Substitutions in a minibinder against a DUF3800 domain-containing protein

The target was a DUF3800 domain-containing protein from Burkholderiaceae.

Target sequence: MGVTIYLDESGCLGWKLDAPYQRGGSSRFFTLAAAIIPDGAEPVLERVVRGVYKHRGRSAHNELKSVQLSSGERMAFAGELAKIRAKRPDIRFVTITVRKEKANSAFRRSPNGLYNFMAKLLLLEVMSEYDSVCFIPDARSLKIELKHSLHEYLCTELAGCGAETMLQTTPWESRDSFSLQFVDWMAGIVWAHHEHRNGDAYKSASPSIAQRWLFF

Starting binder sequence: MRFSEEEKALIREVFELSRELNRRLKAAGASPFSMFLAGRKLFVDFMEENGVSKALRRAFFDRFDFPSFFASAGEDEEYAREARRLERFLASH

Co-folded model of the target and the binder:
């Protein structure tokens, strides 16, 4: 049976750690978030996102990013994660966050290497569980070289662990996918906890998310 | 020859089904993304239900860019082009 995996990120992969974030510096944390959804179950996530647009009276043409959510909206979203997990345990939410200050310096010299490594740690075991995976990373945050590199890297790693998973990687713009926006919001909540200690929604959301921590 | 004529007939069948699905979704105003998801699911489920080999499934998905393939298959001219691409694929395998 097949699944679709939506991936997005929060934070940046810059290495300017000698200045404060947003004042010439790079973020100290970087988070990948994914939703693992049985094929055809996207409406479960999409209803949550669509509901926020409807409540605001905001056009879906005007994409709502995680940083624009109110604290009340973040708390409500965290509650929706728990409701989804209770009713649909076959839908899974996963994150991996790296503390870049403690990352091995080799990652600074290997463009995209950290991203690929984090994606492997986050997704490879899950991907190996299925015969077919439709992998949809957010196209906005990926350079063309990273898109090709990520797909080939994961295919190689699946072969290396003996998995017969058919992986199809199809980057998409989040403005065209409420499921990608759902993952953007989840990534932002987890990342904001680590980067800014903005933690109320994180505390509520964290029981619904299988989290990994890299170089903490 | 990696594919039997029976397996090739199955691939042609799901392609015809996808044409009808694509037409219905376009008429209903579905986005290209929604059409891609639905079309891909149709192919994956059909191939699994009918026992199409994993080797054939890999070869097919490696050959076809599904967003372009499925988004175009609902128009007569585009369908004819994709049908010719499909026949070339089947003839080479």
């Amino acid at each position: 049976m097949g699944v679709t995996i939506y991936l997005d990120e929060s934070g940046c992969l810059g290495w300017k750690l000698d200045a404060p974030y947003q004042r010439g510096g790079s973020s100290r944390f970087f988070t990948l978030a994914a939703a693992i959804i049985p094929d055809g179950a996207e409406p479960v996530l999409e209803r949550v996102v669509r509901g926020v647009y409807k409540h605001r009276g905001r056009s879906a043409h005007n994409e709502l990013k995680s940083v624009q959510l109110s604290s009340g909206e973040r708390m409500a979203f965290a509650g929706e994660l728990a409701k989804i997990r209770a009713k649909r345990p076959d839908i899974r939410f996963v994150t991996i966050t790296v503390r870049k200050e403690k990352a091995n310096s080799a990652f600074r010299r290997s463009p995209n290497g950290l991203y690929n490594f984090m994606a492997k740690l986050l997704l490879l075991e899950v991907m190996s569980e299925y015969d077919s995976v439709c992998f949809i990373p957010d196209a906005r945050s990926l350079k063309i070289e990273l898109k090709h590199s990520l797909h080939e890297y994961l295919c190689t790693e699946l072969a290396g662990c003996g998995a017969e998973t058919m992986l199809q990687t199809t980057p998409w713009e989040s403005r065209d996918s409420f499921s990608l926006q759902f993952v953007d919001w989840m990534a932002g909540i987890v990342w904001a906890h680590h980067e800014h200690r903005n933690g109320d929604a994180y505390k509520s959301a964290s029981p619904s998310i299988a989290q990994r921590w890299l170089f903490f | 020859m990696r594919f039997s004529e029976e397996e090739k007939a199955l691939i042609r069948e799901v392609f015809e089904l996808s044409r009808e699905l694509n037409r219905r979704l376009k008429a209903a105003g579905a986005s290209p993304f929604s059409m891609f998801l639905a079309g891909r699911k149709l192919f994956v489920d059909f191939m699994e239900e009918n026992g199409v080999s994993k080797a054939l499934r890999r070869a097919f998905f490696d050959r076809f860019d599904f967003p372009s393939f499925f988004a175009s298959a609902g128009e007569d001219e585009e369908y004819a082009r994709e049908a010719r691409r499909l026949e070339r694929f089947l003839a080479s395998h």

All structures and effects described here were computed with a structural model and remain unverified by experiment.

The first variant combined K41→A and R63→A in the binder. K41, on helix 2, lay against target D39 and G40, while R63, on helix 3, had no stable contact. Predicted affinity fell, and the starting design remained the running best. Neither alanine reached the target, so the lost contact at position 41 was the likelier cause.

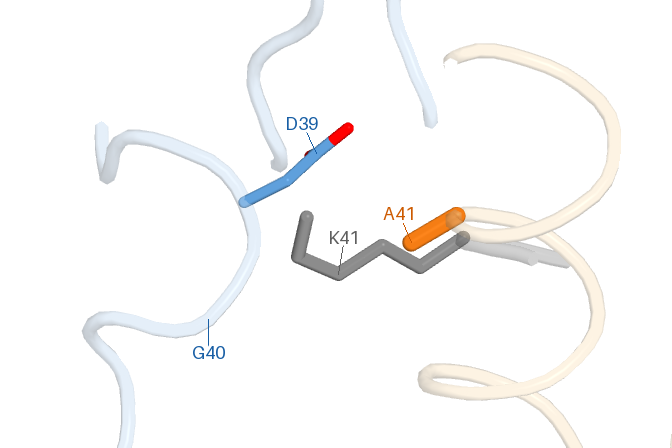
K41→A near target D39 and G40, with the old side chain in gray, the new one in orange and target residues in blue. These views use one predicted model apiece and draw its polar contacts as dashes; a bond that most other predictions lack is treated as absent in the text.

The next variant carried F33→W, D45→P and K54→R. On helix 2, F33 nestled among target Y6, I136, W172 and S177, and D45 made no lasting contact. K54, on helix 3, formed salt bridges with target D131 and E164. The variant came out far behind in the prediction, with no reliable binding arrangement. Tryptophan may have crowded the site, or proline may have disrupted the helix.

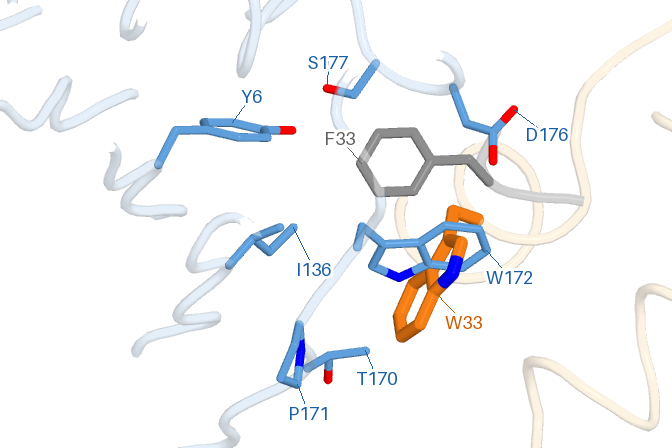
F33→W, overlaid on the earlier pose, among target Y6, I136, W172 and S177.

K54→Y was tested alone, replacing the lysine that paired with target D131 and E164. It was expected to reduce affinity. The tyrosine rested against target M166, but the salt bridges disappeared, as did a hydrogen bond from binder R58 to the backbone of target E164. The new nonpolar contact apparently did not repay these losses.

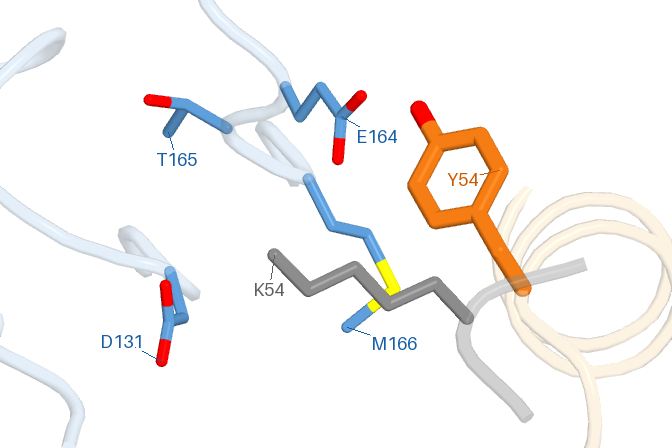
K54→Y beside target D131, E164 and M166.

P32→L and K41→E both altered helix 2, where P32 grazed target W172 and K41 adjoined target D39 and G40. Predicted affinity fell steeply, and the model could not place the binder with confidence. Glutamate may have been repelled by target D39, although losing the rigid proline could also have mattered.

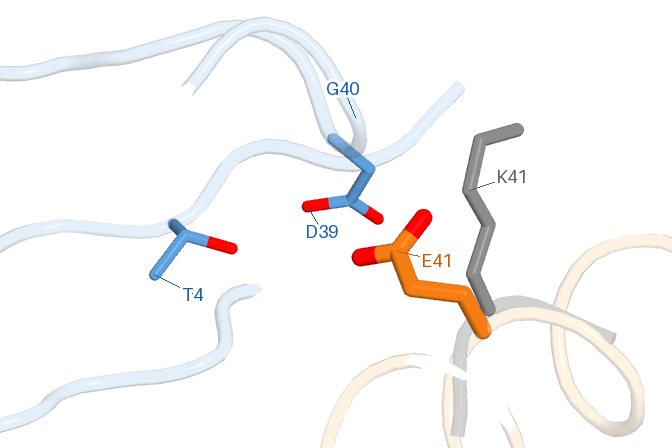
K41→E, overlaid on the earlier pose, near target D39 and G40.

On helix 4, F66→Q was paired with P67→R. F66 only brushed target Q168, and P67 sat against target T170 and W172. Predicted affinity rose, and this variant became the running best. Q66 made fuller contact with target Q168. R67 lay along target W172, hydrogen-bonded to the backbone of P171 and formed a salt bridge with E173, while binder K41 lost touch with target D39. Arginine's long chain and charged tip plausibly suited this aromatic and acidic loop, but its effect was not separated from that of Q66.

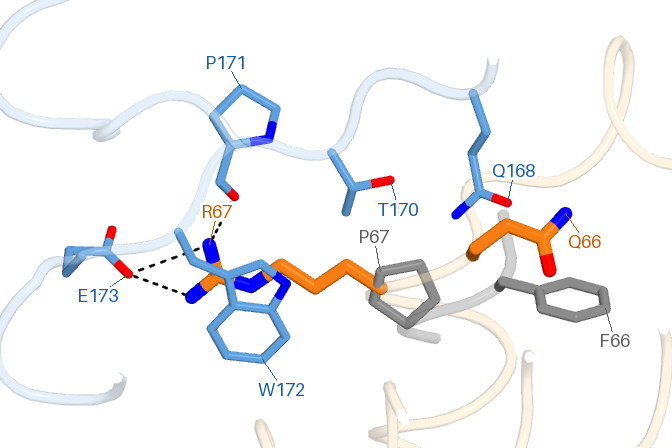
P67→R and F66→Q alongside target Q168, P171, W172 and E173.

The following variant introduced K54→P, Q66→L and R67→D. K54 had been paired with target D131, Q66 with Q168, and R67 with the P171–E173 loop. A large reduction in affinity was predicted, and no dependable pose emerged. Aspartate would bring a like charge toward target E173, and proline could have distorted helix 3.

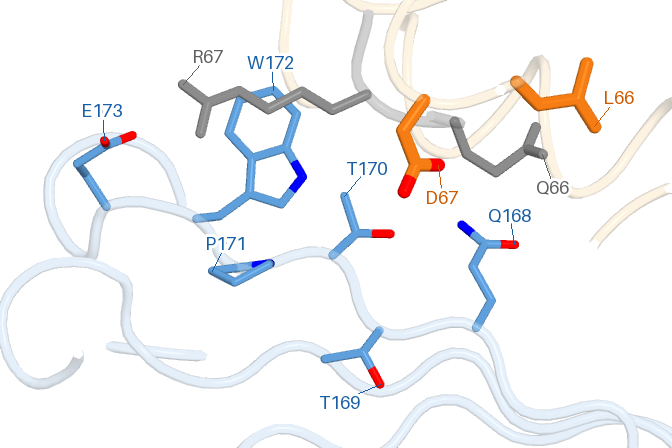
R67→D and Q66→L, overlaid on the earlier pose, near target Q168, W172 and E173.

F33→M was then combined with F64→Q and S72→R. In the running best, F33 touched target Y6, I136, W172, D176 and S177, whereas F64, in a loop, and S72, on helix 4, had no persistent contacts. This combination finished well behind in the prediction, its position on the target unresolved. Flexible methionine may have filled the site less well than a flat ring, though the other substitutions could have disturbed the binder's own fold.

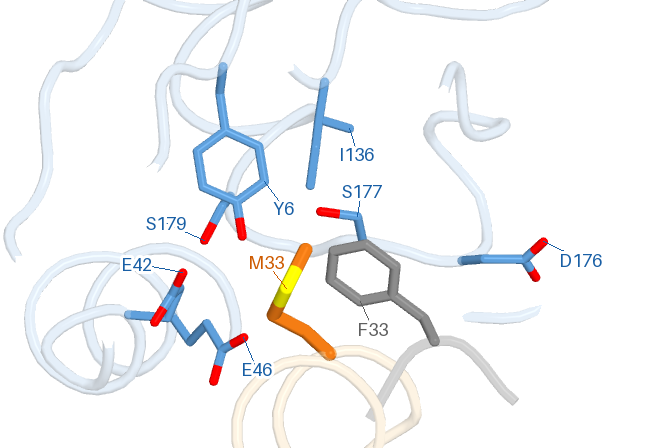
F33→M, overlaid on the earlier pose, near target Y6, I136, D176 and S177.

Another variant comprised F36→H, F61→N and R67→F. F36, on helix 2, lay over target C134, T170 and W172; F61, on helix 3, skimmed target Q168; and R67 engaged target P171, W172 and E173. Predicted affinity dropped sharply, leaving no credible complex. Polar groups in place of two hydrophobic rings may have been costly, and phenylalanine could supply neither the hydrogen bond nor the charge of R67.

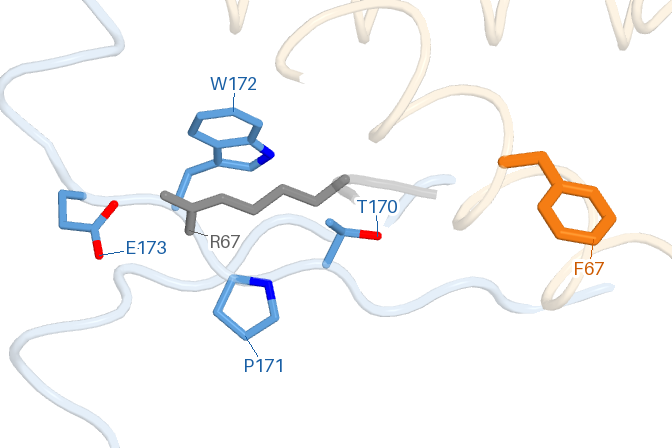
R67→F, overlaid on the earlier pose, beside target P171, W172 and E173.

F36→Y and F61→M revisited the ring lying over target C134, T170 and W172 and the one at the edge of target Q168. Together they were expected to reduce affinity greatly, and the binding mode became uncertain. As with histidine, a polar group at position 36 may have fitted poorly, but F61 was replaced in both variants and could equally have been responsible.

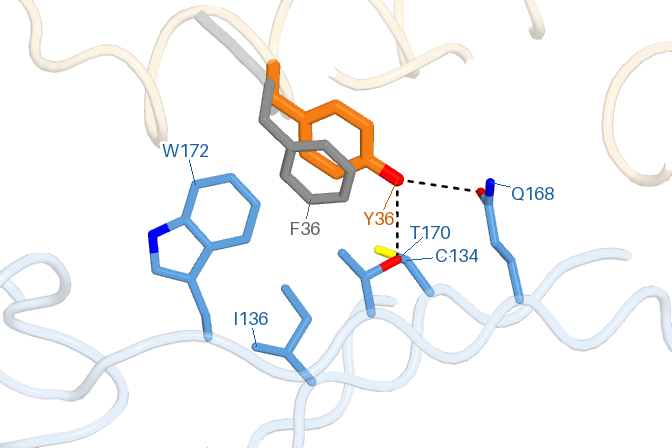
F36→Y near target C134, I136, T170 and W172.

E48→Y and R67→Q came next. E48, on helix 2, made marginal contact with target M1, and R67 held the target's P171–E173 loop. The prediction put this variant far behind, without a trustworthy pose. Glutamine can donate hydrogen bonds but cannot form a salt bridge with target E173, a possible explanation that left the tyrosine's role open.

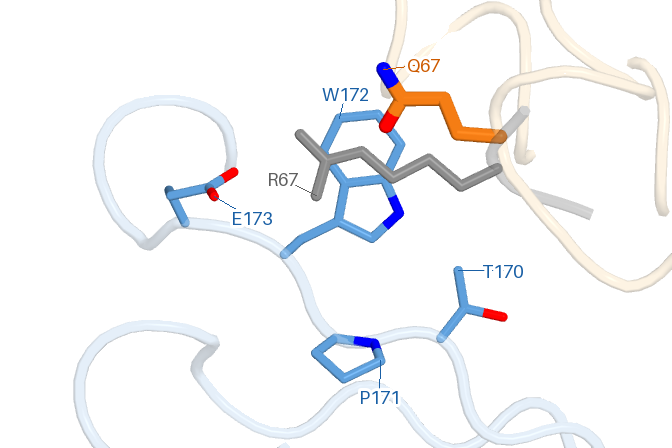
R67→Q, overlaid on the earlier pose, near target P171, W172 and E173.

The single substitution S34→R changed a helix 2 residue that had no regular contact with the target. It came out ahead in the prediction and was carried forward. R34 formed a salt bridge with target E46, suggesting that the gain came from reaching an acidic group beyond the range of serine.

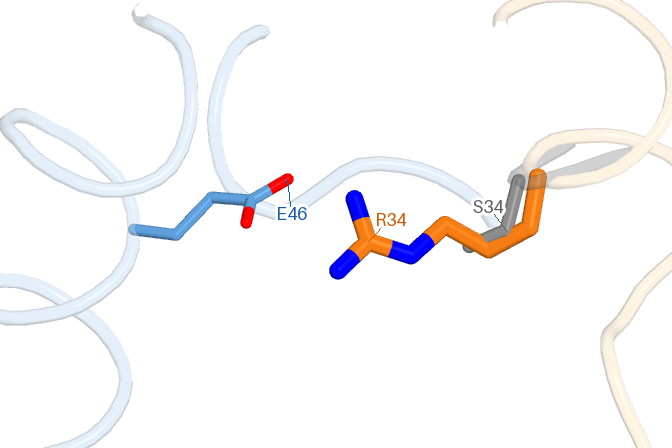
S34→R with target E46.

P32→Q, L37→F and R40→Q all lay on helix 2. P32 lightly touched target W172, and L37 leaned on target E42. R40 formed a salt bridge with target D39, hydrogen-bonded to S132 and Q168, and rested against C134. Predicted affinity was much lower, and the model found no convincing placement. Shorter, neutral glutamine probably could not sustain the R40 network, though the bulkier residue at 37 or the loss of P32 may have contributed.

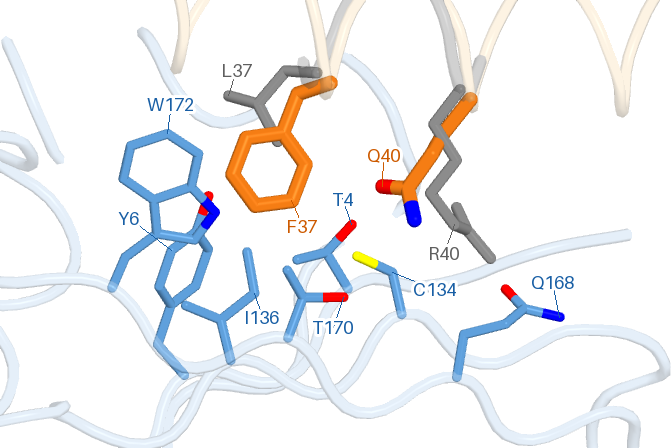
L37→F and R40→Q, overlaid on the earlier pose, near target Y6, C134 and Q168.

A further variant joined K41→H, Q66→M and A71→S. K41 was by then touching target D39 again, Q66 met target Q168, and A71, on helix 4, grazed target W172. The set was expected to enhance affinity and became the running best. H41 kept the contact with target D39, M66 brushed T170, and S71 stayed at the fringe of W172, while binder F36 lost contact with target C134. These contacts did not explain the gain.

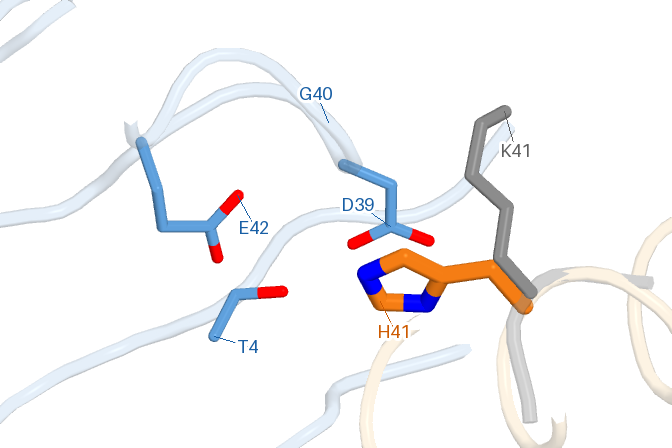
K41→H near target D39, G40 and E42.

H41→R, R67→L and H93→Q were applied to that design. H41 adjoined target D39, R67 still engaged target P171, W172 and E173, and the terminal H93 had no stable contact. Predicted affinity fell substantially. The binder adopted a different pose, with R41 against target T156 and neither L67 nor Q93 holding a contact. Losing the polar interactions of R67 may have allowed the shift.

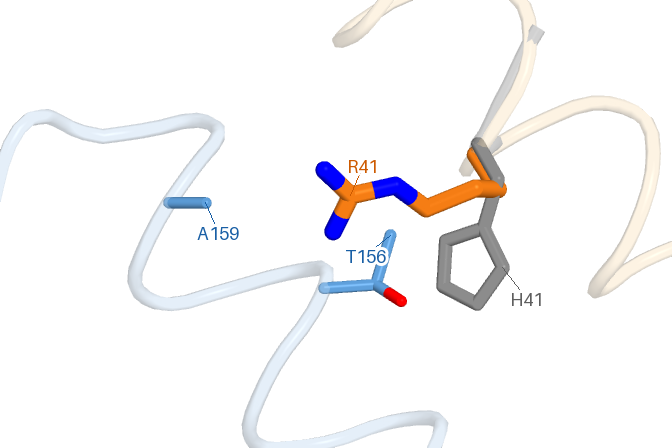
H41→R near target T156 and A159, with the old binder overlaid on the new pose.

R40→Q and R67→K replaced the arginine contacting target D39, S132, C134 and Q168 and the one contacting target P171, W172 and E173. The pair came out far behind in the prediction and gave no well-defined complex. Lysine kept the charge at 67 but lacked arginine's flat, hydrogen-bonding head; however, R40→Q alone might have accounted for the result.

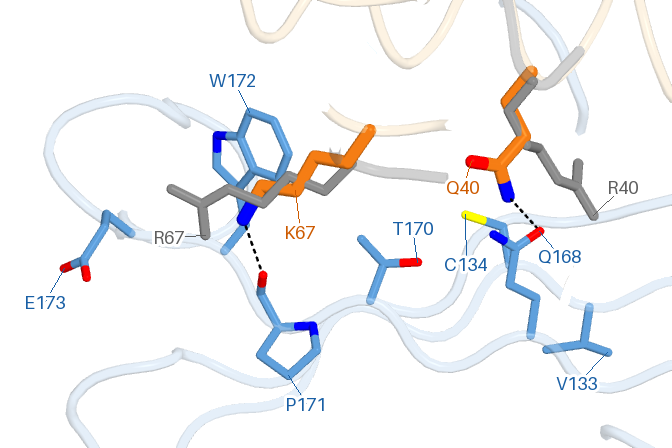
R40→Q and R67→K near target C134, Q168, W172 and E173.

The best design overall was the variant that introduced K41→H, Q66→M and A71→S. Relative to the start, it carried S34→R, K41→H, F66→M, P67→R and A71→S. Its predicted affinity was far higher, and its interface was modelled with confidence.

Final binder sequence: MRFSEEEKALIREVFELSRELNRRLKAAGASPFRMFLAGRHLFVDFMEENGVSKALRRAFFDRFDMRSFFSSAGEDEEYAREARRLERFLASH

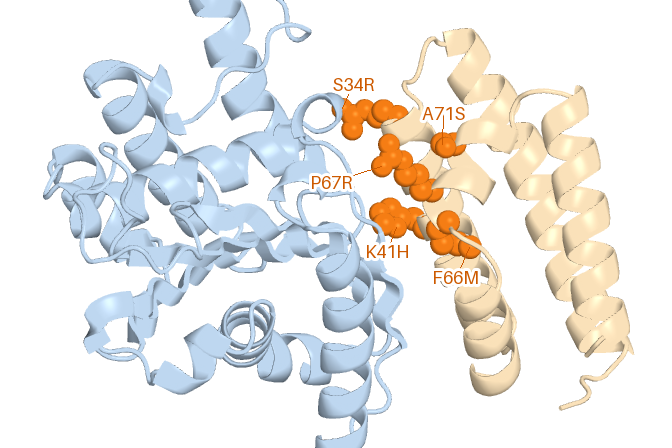
The final complex, with the target in pale blue, the binder in pale orange and side chains that differ from the start as orange spheres.

Against this target, the predictions favored a hydrophobic center bordered by positive charges. Binder F33 and F36 covered target I136 and W172, extending to Y6 and T170 respectively, with binder L37 against target E42 and binder F61 against target Q168. Arginine was favored at 34 for target E46, despite the nearby target R50, at 40 for target D39, S132 and Q168, and at 67 for the target's P171–E173 loop. Histidine was accommodated at 41. Lysine was preferred to tyrosine at 54, although in the final model it lay with binder R57 against target M166 and no longer formed salt bridges.

The predictions argued against replacing F33, F36, R40 or R67, placing acidic side chains at 41 or 67, and inserting proline within helices 2 and 3. These cautions rested on combined substitutions, since only S34→R and K54→Y were tested alone.